# Editing a minibinder against a Companilactobacillus transcriptional regulator

The target is a transcriptional regulator from Companilactobacillus sp.

Target sequence: MIELSKRKLAYLEELYSDYTNINNLIATRVLELDHPWKQTDENIGGGRSSHISRPQEEIVIKRENDIRLQWLLKLQVAGDKAVEQFTDEQQRMYELKYLSNDYYDWEIVGDIMGCSHTSIYRKRYKFLELLGKQIGYC

Starting binder: NPSLLARLARQRIEFLLQQAQEILKKLEKKEDDDDDDDDNSDKRKKAIKILRELIEFIKSGGVSDNPEEIRKIYILFIKLIIIIISN

Co-folded model of the target and the binder:
């Protein structure tokens, strides 16, 4: 059995946070790919940007193959698969930790759920493991 | 939990619908202010037309609550938006 390291667990918490905000992250990345210096007519006088005449088809293909955008789309799928597998308890953990605007740490989540601090950290490990399995960490 | 997944998937389509409508509103303002003959991108014009048709399809209640179907529509929105903003 492969045990998840402290750093991987912390990163999985970041990934759940990103998953919760996935719509905004995808939209932002799409706009970043289109916010290039090569799209402005003000660069015509520079003459250094031969890429300005790049066919529109190449631009669309480049964005569809963008590593960050593709990762975000894969994270969305992985998160969806983890959410599909949630027990009622794990759904409650997700709602309290990530969907609320209260920014609870895990100990507060445990207090709300009637769990000891040791118990909530054991449950946290299993909750994070669901996403870890979807991205190949375990 | 399938019911949470269905709720999240529905929120995604609603989010993109709002973004798509804002993009179209900005494009209509630009055309009113900048009445130049811009036929440089037939692909952009086609994508805008498809996006408008997709918006009307969603508003008419044509989208199922199936998360996989909603995901396909979500990806189509993203591709159309990329074409539109890329000129």
């Amino acid at each position: 059995m492969i045990e998840l390291s402290k750093r991987k667990l912390a990163y999985l918490e970041e990934l759940y946070s990103d998953y919760t905000n996935i719509n905004n992250l995808i939209a932002t990345r799409v706009l970043e790919l289109d916010h290039p210096w090569k799209q402005t007519d003000e660069n015509i006088g520079g003459g250094r940007s031969s890429h300005i005449s790049r066919p529109q088809e190449e631009i669309v293909i480049k964005r569809e193959n963008d590593i960050r955008l593709q990762w975000l789309l894969k994270l969305q799928v992985a998160g969806d698969k983890a959410v599909e597998q949630f027990t009622d308890e794990q759904q409650r953990m997700y709602e309290l930790k990530y969907l609320s605007n209260d920014y609870y740490d895990w100990e507060i989540v445990g207090d709300i759920m009637g769990c000891s601090h040791t118990s909530i950290y054991r449950k946290r490990y299993k909750f994070l493991e669901l996403l870890g399995k979807q991205i190949g960490y375990c | 939990n399938p019911s949470l997944l269905a709720r999240l998937a529905r929120q995604r389509i609603e989010f993109l619908l709002q973004q798509a409508q804002e993009i179209l509103k900005k494009l209509e303002k630009k055309e009113d202010d900048d009445d130049d003959d811009d036929d440089n991108s037939d692909k952009r014009k086609k994508a805008i037309k498809i996006l408008r048709e997709l918006i009307e399809f969603i508003k008419s209640g044509g989208v199922s609550d199936n998360p996989e179907e909603i995901r396909k529509i979500y990806i189509l929105f993203i591709k159309l938006i990329i074409i539109i903003i890329s000129n």

Every structure and outcome here is a computed prediction, with no binding experiment behind it.

## I85V

Problem: The starting binder is the first baseline. Its Ile85, in helix 3, rests against target Val30 and Asp34. What does trimming it to valine do?

Solution: The result is a predicted loss, so the edit is dropped. Val85 only grazes target Asp34, although binder Leu4 picks up target Tyr94. Thinner packing may be the cost, at least in this sequence background.

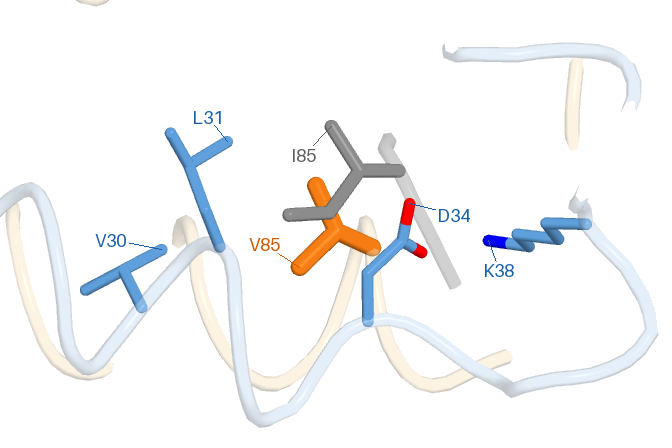
I85V near target Val30 and Asp34, with the old side chain gray, the new one orange and target residues blue. These views use one predicted model apiece and draw its polar contacts as dashes; the text goes by what most predictions agree on, which may be fewer bonds.

## Q19L

Problem: Binder Gln19, in helix 1, just brushes target Ala27. How does leucine compare?

Solution: The prediction is essentially unchanged, and the baseline stays. Leu19 settles against target Ala27 and binder Leu4 reaches target Tyr94, but this extra packing apparently adds little.

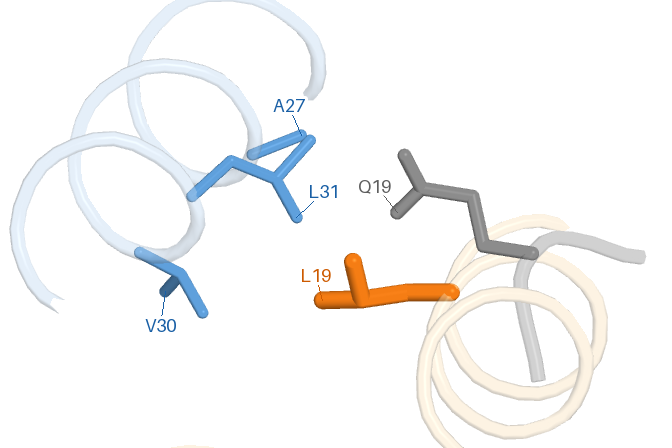
Q19L beside target Ala27, Val30 and Leu31.

## N87Q

Problem: The binder's terminal Asn87 hydrogen-bonds through its backbone to target Gln56. Does a longer side chain matter?

Solution: It brings a predicted loss and is not kept. Gln87 finds no lasting partner, and binder Ser86 loses its hydrogen bond to target Arg63. The loosened tail probably outweighs a new contact between binder Leu4 and target Tyr94.

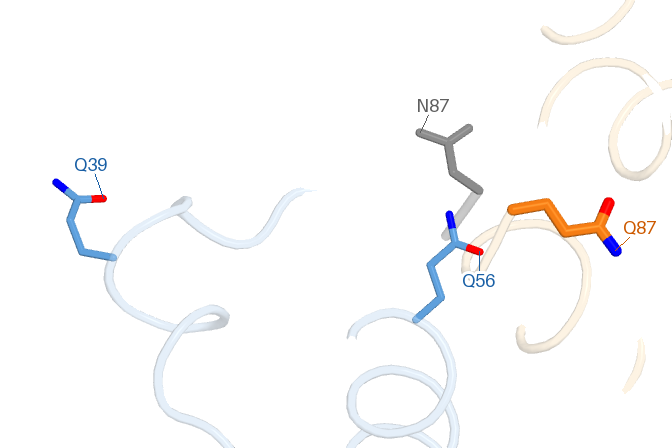
N87Q with target Gln39 and Gln56.

## R7Y

Problem: Binder Arg7, in helix 1, forms a salt bridge with target Glu95. What happens with tyrosine there?

Solution: A predicted loss leaves the baseline in place. Tyr7 makes no stable contact, though binder Leu4 and Leu5 gain target Tyr94 and Val83, respectively. The neutral ring cannot pair charges with glutamate, which may explain the result.

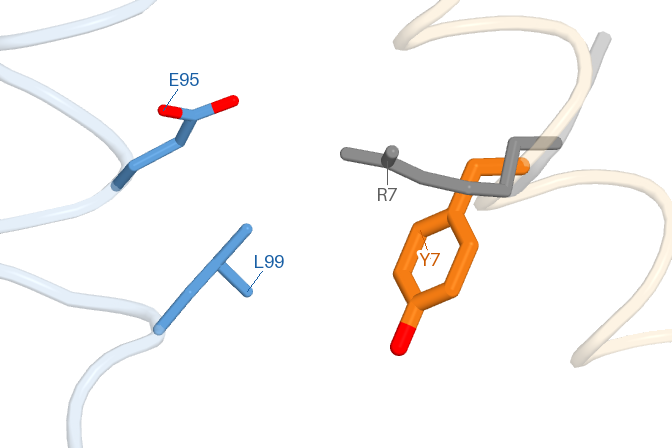
R7Y near target Glu95 and Leu99.

## N1Q, R12Q, K43F and I85Y

Problem: Binder Asn1 hydrogen-bonds to target Gln91 and the backbone of Val83 and Glu84. Binder Arg12, in helix 1, hydrogen-bonds to target Tyr19, touches Asn23 and Gln76, and pairs with Asp80. Binder Lys43, in helix 2, pairs with target Glu57, while binder Ile85 meets target Val30 and Asp34. What if all four change?

Solution: The predicted loss is large, and the mutant is discarded. The binder docks differently: Gln12 hydrogen-bonds to target Asn23 and the Thr20 backbone, and the other new residues have no consistent partners. Removing both salt bridges may contribute, but no edit is isolated.

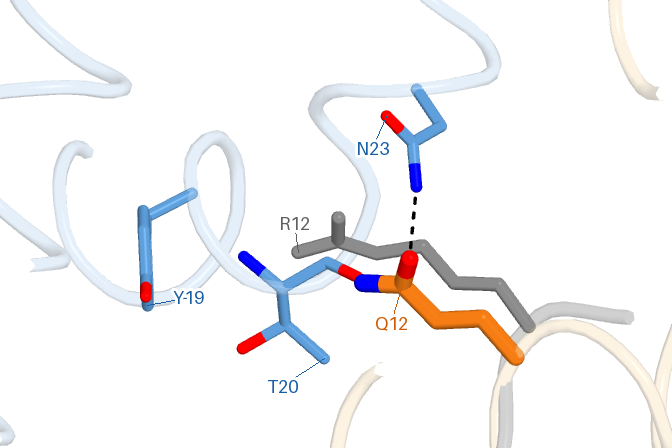
R12Q near target Tyr19, Thr20 and Asn23, with the old binder laid onto the new pose.

## S86T

Problem: Binder Ser86, in helix 3, touches and hydrogen-bonds to target Arg63, while its backbone bonds to target Gln56. What does threonine's extra methyl group do?

Solution: It gives a predicted gain, and S86T joins the baseline. Thr86 trades those hydrogen bonds for packing against target Ile59 and Arg63. Binder Arg71 gains a hydrogen bond to the target Leu73 backbone, while binder Arg7 loses its salt bridge. The methyl plausibly suits the isoleucine and the nonpolar stem of the target's arginine.

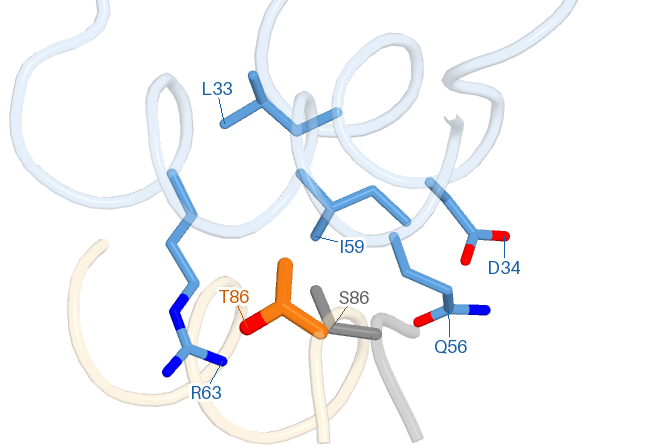
S86T among target Gln56, Ile59 and Arg63.

## R12D, Q19L, R71A and F77L

Problem: Binder Arg12 engages target Tyr19, Gln76 and Asp80, and binder Gln19 now rests on target Ala27. In binder helix 3, Arg71 hydrogen-bonds to target Gln76 and the Leu73 backbone, while binder Phe77 has no regular target partner. How does replacing them turn out?

Solution: This mutant shows a large predicted loss and is set aside. It has no reliable docked arrangement. Aspartate near target Asp80 could be repelled, and alanine cannot supply arginine's side-chain hydrogen bonds, but the effects cannot be separated.

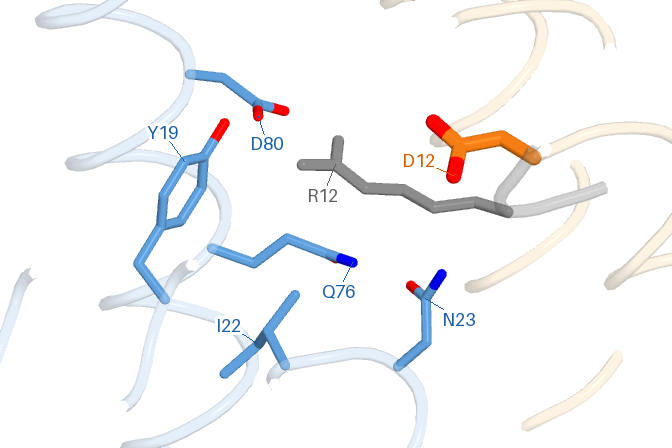
R12D laid onto the baseline pose, near target Tyr19, Gln76 and Asp80.

## L4M, L5A, R12H and T86I

Problem: In binder helix 1, Leu4 lies against target Val83, Phe86 and Gln91, Leu5 against target Asp80 and Glu84, and Arg12 against target Tyr19, Gln76 and Asp80. Binder Thr86 meets target Ile59 and Arg63. What comes of editing them together?

Solution: A large predicted loss follows, so the baseline holds. The binder's placement becomes uncertain. Reduced packing from alanine and the shorter reach of mostly neutral histidine are possible causes.

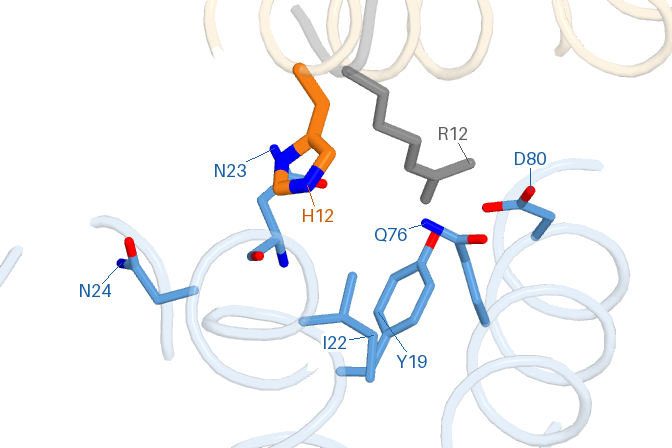
R12H laid onto the baseline pose, near target Tyr19, Asn23 and Asp80.

## Q11E

Problem: Binder Gln11, in helix 1, skims target Asn23. What does a negative charge do here?

Solution: The outcome is a predicted loss, and glutamine stays. Glu11 still only skims that residue. Binder Arg71 swaps its bond to target Leu73 for a salt bridge with Asp80, binder Tyr74 gains a hydrogen bond to target Asn23, and binder Ile85 leaves target Val30. These scattered changes offer no clear explanation.

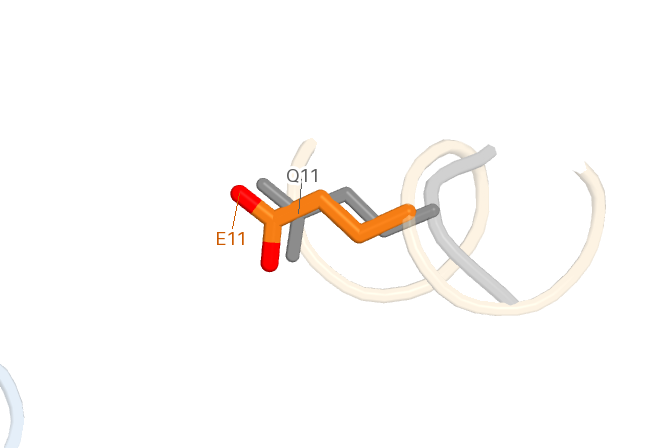
Q11E, with no target residue close enough to draw.

## L4I, F15N, R71Y and N87R

Problem: Binder Leu4 contacts target Val83, Phe86 and Gln91, and binder Phe15, in helix 1, covers target Asn23, Asn24 and Ala27. Binder Arg71 bonds to target Leu73 and Gln76, while binder Asn87 now only grazes target Arg63. How does this combination fare?

Solution: It suffers a large predicted loss and is dropped. No dependable pose emerges. Exchanging a broad aromatic face for a small polar amide at position 15 may hurt, though any of these edits could contribute.

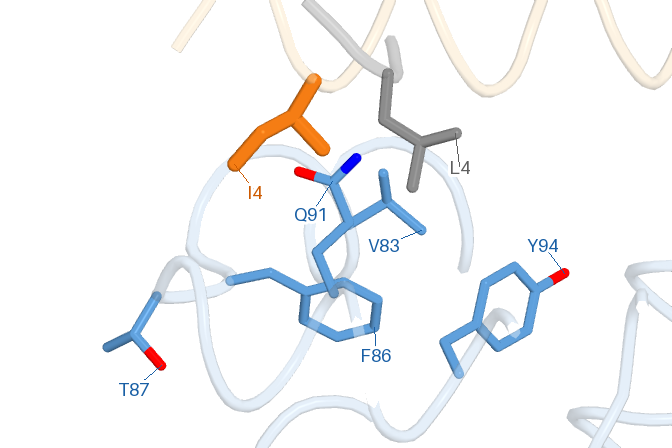
L4I near target Val83, Phe86 and Gln91.

## K26N

Problem: Binder Lys26, in helix 1, has no persistent contact with the target. What does asparagine change?

Solution: The predicted loss is large, and the baseline is unchanged. Asn26 also lacks a partner. Binder Arg71 loses its hydrogen bonds to target Leu73 and Gln76, binder Tyr74 loses its own to target Gln76, and binder Ile78 gains target Ile26. The effect seems indirect, and the contacts do not reveal how it arises.

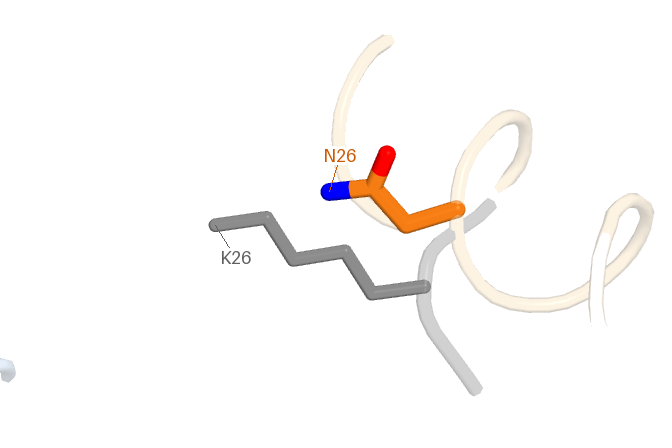
K26N, with no target residue near enough to show.

## N87Q alongside Thr86

Problem: With Thr86 next door, binder Asn87 lightly touches target Arg63. How does glutamine do in this setting?

Solution: Here it produces a large predicted loss, so Asn87 remains. The binder can no longer be placed with confidence. Glutamine is disfavored in both backgrounds, but so faint a contact does not explain the size of this loss.

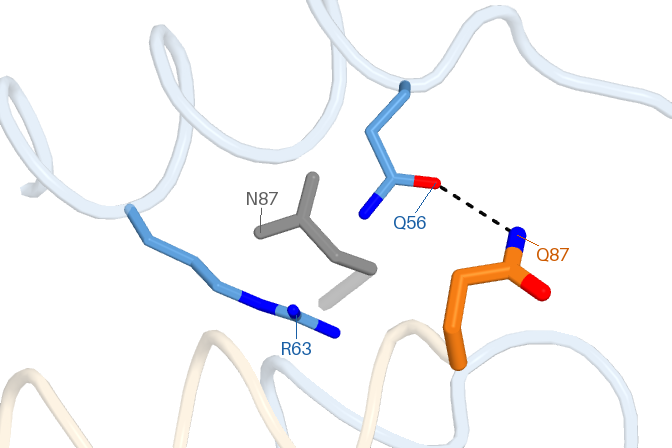
N87Q with target Gln56 and Arg63.

## N1S, K26N, F57Y and I85V

Problem: Binder Asn1 makes backbone-to-backbone hydrogen bonds with target Val83, Glu84 and Phe86, and also bonds to target Gln91. Binder Lys26 and Phe57, the latter in helix 2, lack stable target contacts, and binder Ile85 rests on target Val30 and Asp34. What is the joint effect of these edits?

Solution: Together they yield a predicted gain, and all four enter the baseline. Ser1 keeps the same hydrogen bonds, Asn26 and Tyr57 remain unengaged, and Val85 only brushes its neighbors. Binder Arg7 regains its salt bridge with target Glu95, which may help. No single edit earns the credit, and since K26N and I85V each lose alone, context appears to matter.

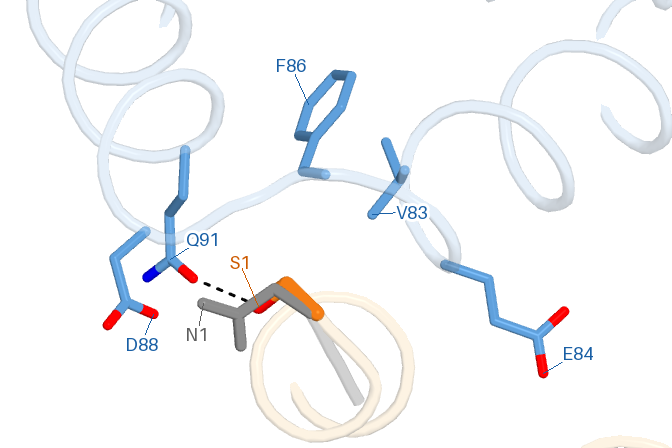
N1S beside target Val83, Glu84, Phe86 and Gln91.

## L4R, L5A, R71V and Y74H

Problem: Binder Leu4 and Leu5 cover target Asp80, Val83, Glu84, Phe86 and Gln91. Binder Arg71 bonds to target Leu73 and Gln76, and its helix 3 neighbor Tyr74 lies against target Ile26 and Gln76, hydrogen-bonding to the latter. What happens when both pairs change?

Solution: The mutant is rejected with a large predicted loss. In a different pose, Arg4 and Ala5 retain their packing partners and add hydrogen bonds, while Val71 meets target Ile26 and His74 meets target Asn23. The new bonds may not compensate for releasing target Gln76.

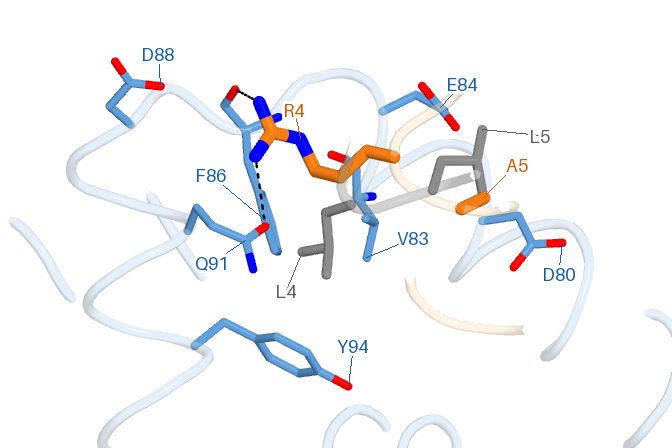
L4R and L5A near target Asp80, Val83, Glu84, Phe86 and Gln91.

## L4F, L8F, F15L and I78F

Problem: In binder helix 1, Leu4 touches target Val83, Phe86 and Gln91, Leu8 touches target Tyr19 and Val83, and Phe15 touches target Asn23, Asn24 and Ala27. Binder Ile78, in helix 3, skims target Ile26, Val30 and Leu73. What does redistributing aromatic rings do?

Solution: It leads to a predicted loss, and nothing carries forward. The pose shifts: Phe4 adds target Tyr94 and Glu95, Phe8 meets target Tyr19, Tyr94 and Leu99, and Phe78 takes over target Asn24 and Ala27 as Leu15 disengages. Binder Arg7 and Arg12 lose their salt bridges, suggesting that the added bulk pulls the charge pairs out of alignment.

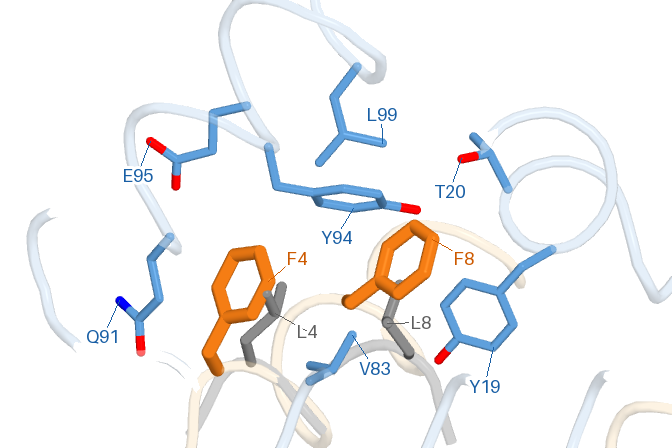
L4F and L8F among target Tyr19, Val83, Tyr94, Glu95 and Leu99.

## L5I, R7G, Q19V and T86V

Problem: Binder Leu5 sits on target Asp80 and Glu84. Binder Arg7, Gln19 and Thr86 contact target Glu95, Ala27 and Arg63, respectively. How do glycine and these branched replacements perform?

Solution: They give a large predicted loss, and the baseline stands. Ile5 adds target Val83 and Val86 adds target Glu64, but Gly7 has no partner and Val19 makes only glancing contacts. Binder Ser1 loses its bond to target Phe86, and binder Leu8 leaves target Val83. Beyond the missing salt bridge, glycine and beta-branched residues may destabilize helix 1.

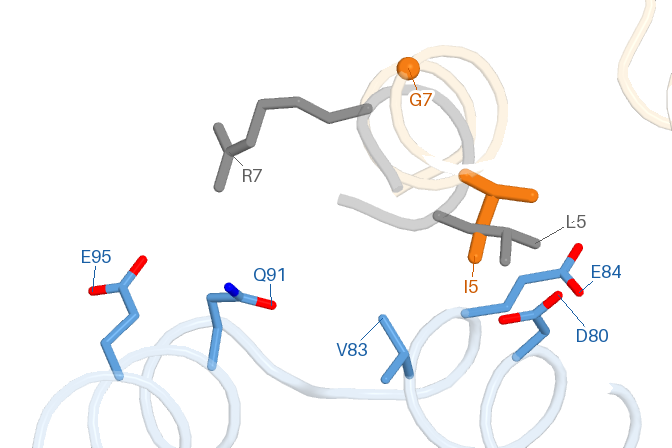
L5I and R7G near target Asp80, Val83, Glu84 and Glu95.

## L8W, F15Y, D39N and I78V

Problem: Binder Leu8 contacts target Tyr19 and Val83, and binder Phe15 covers target Asn23, Asn24 and Ala27. Binder Asp39, in a loop, has no lasting partner, while binder Ile78 grazes target Ile26, Val30 and Leu73. Where do these edits lead?

Solution: The answer is a large predicted loss, and none is kept. Without a trustworthy pose, new contacts cannot be assigned. Tryptophan may be too bulky for position 8, but it is not tested alone.

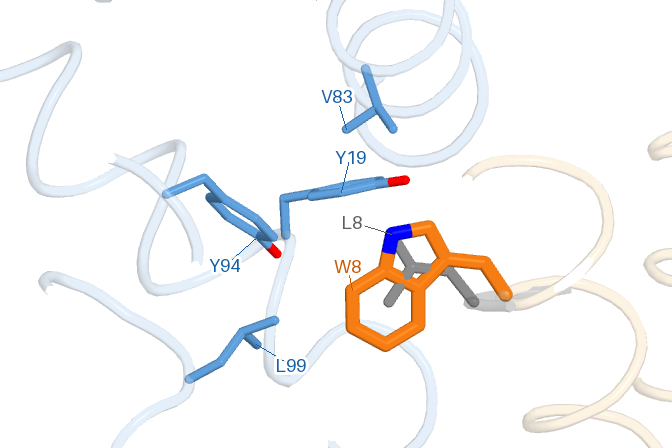
L8W near target Tyr19, Val83, Tyr94 and Leu99.

## What this target wants from a binder

The best design carries N1S, K26N, F57Y, I85V and S86T. It shows a large predicted gain over the start, with a confidently modelled interface.

Final binder: SPSLLARLARQRIEFLLQQAQEILKNLEKKEDDDDDDDDNSDKRKKAIKILRELIEYIKSGGVSDNPEEIRKIYILFIKLIIIIVTN

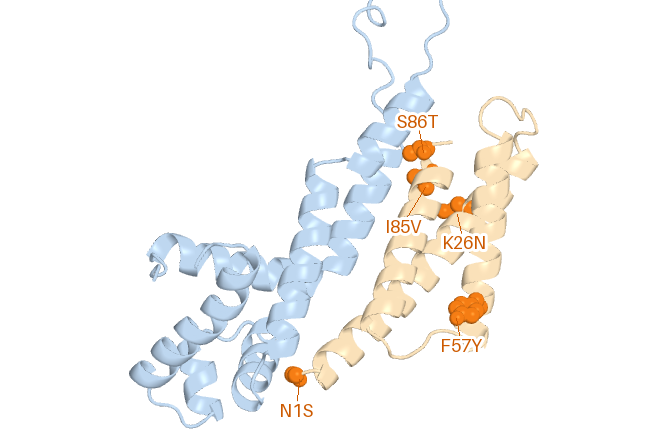
The final complex, with the target pale blue, the binder pale orange and side chains that differ from the start as orange spheres.

The predictions favor a binder that starts with a small polar residue, bonded to the target backbone at Val83, Glu84 and Phe86. Along helix 1, they favor leucines at positions 4, 5 and 8 around target Val83, phenylalanine at 15 over target Asn23, Asn24 and Ala27, and arginines at 7 and 12 facing target Glu95 and Asp80.

On helix 3, they favor binder Arg71 and Tyr74 as hydrogen-bond partners for target Gln76, binder Ile82 against target Val30, and threonine at 86 against target Arg63. Binder Asn40, in a loop, adds a hydrogen bond to target Gln56. Single edits support binder Arg7, Gln11, Thr86 and Asn87; the other preferences rest on grouped edits or modelled contacts.

The predictions disfavor glutamate at binder position 11, glutamine at 87, and combinations that remove the interface arginines or crowd the leucine patch with aromatic rings. Extra contacts alone do not ensure a predicted gain, and an edit that loses by itself can still belong to a favorable combination.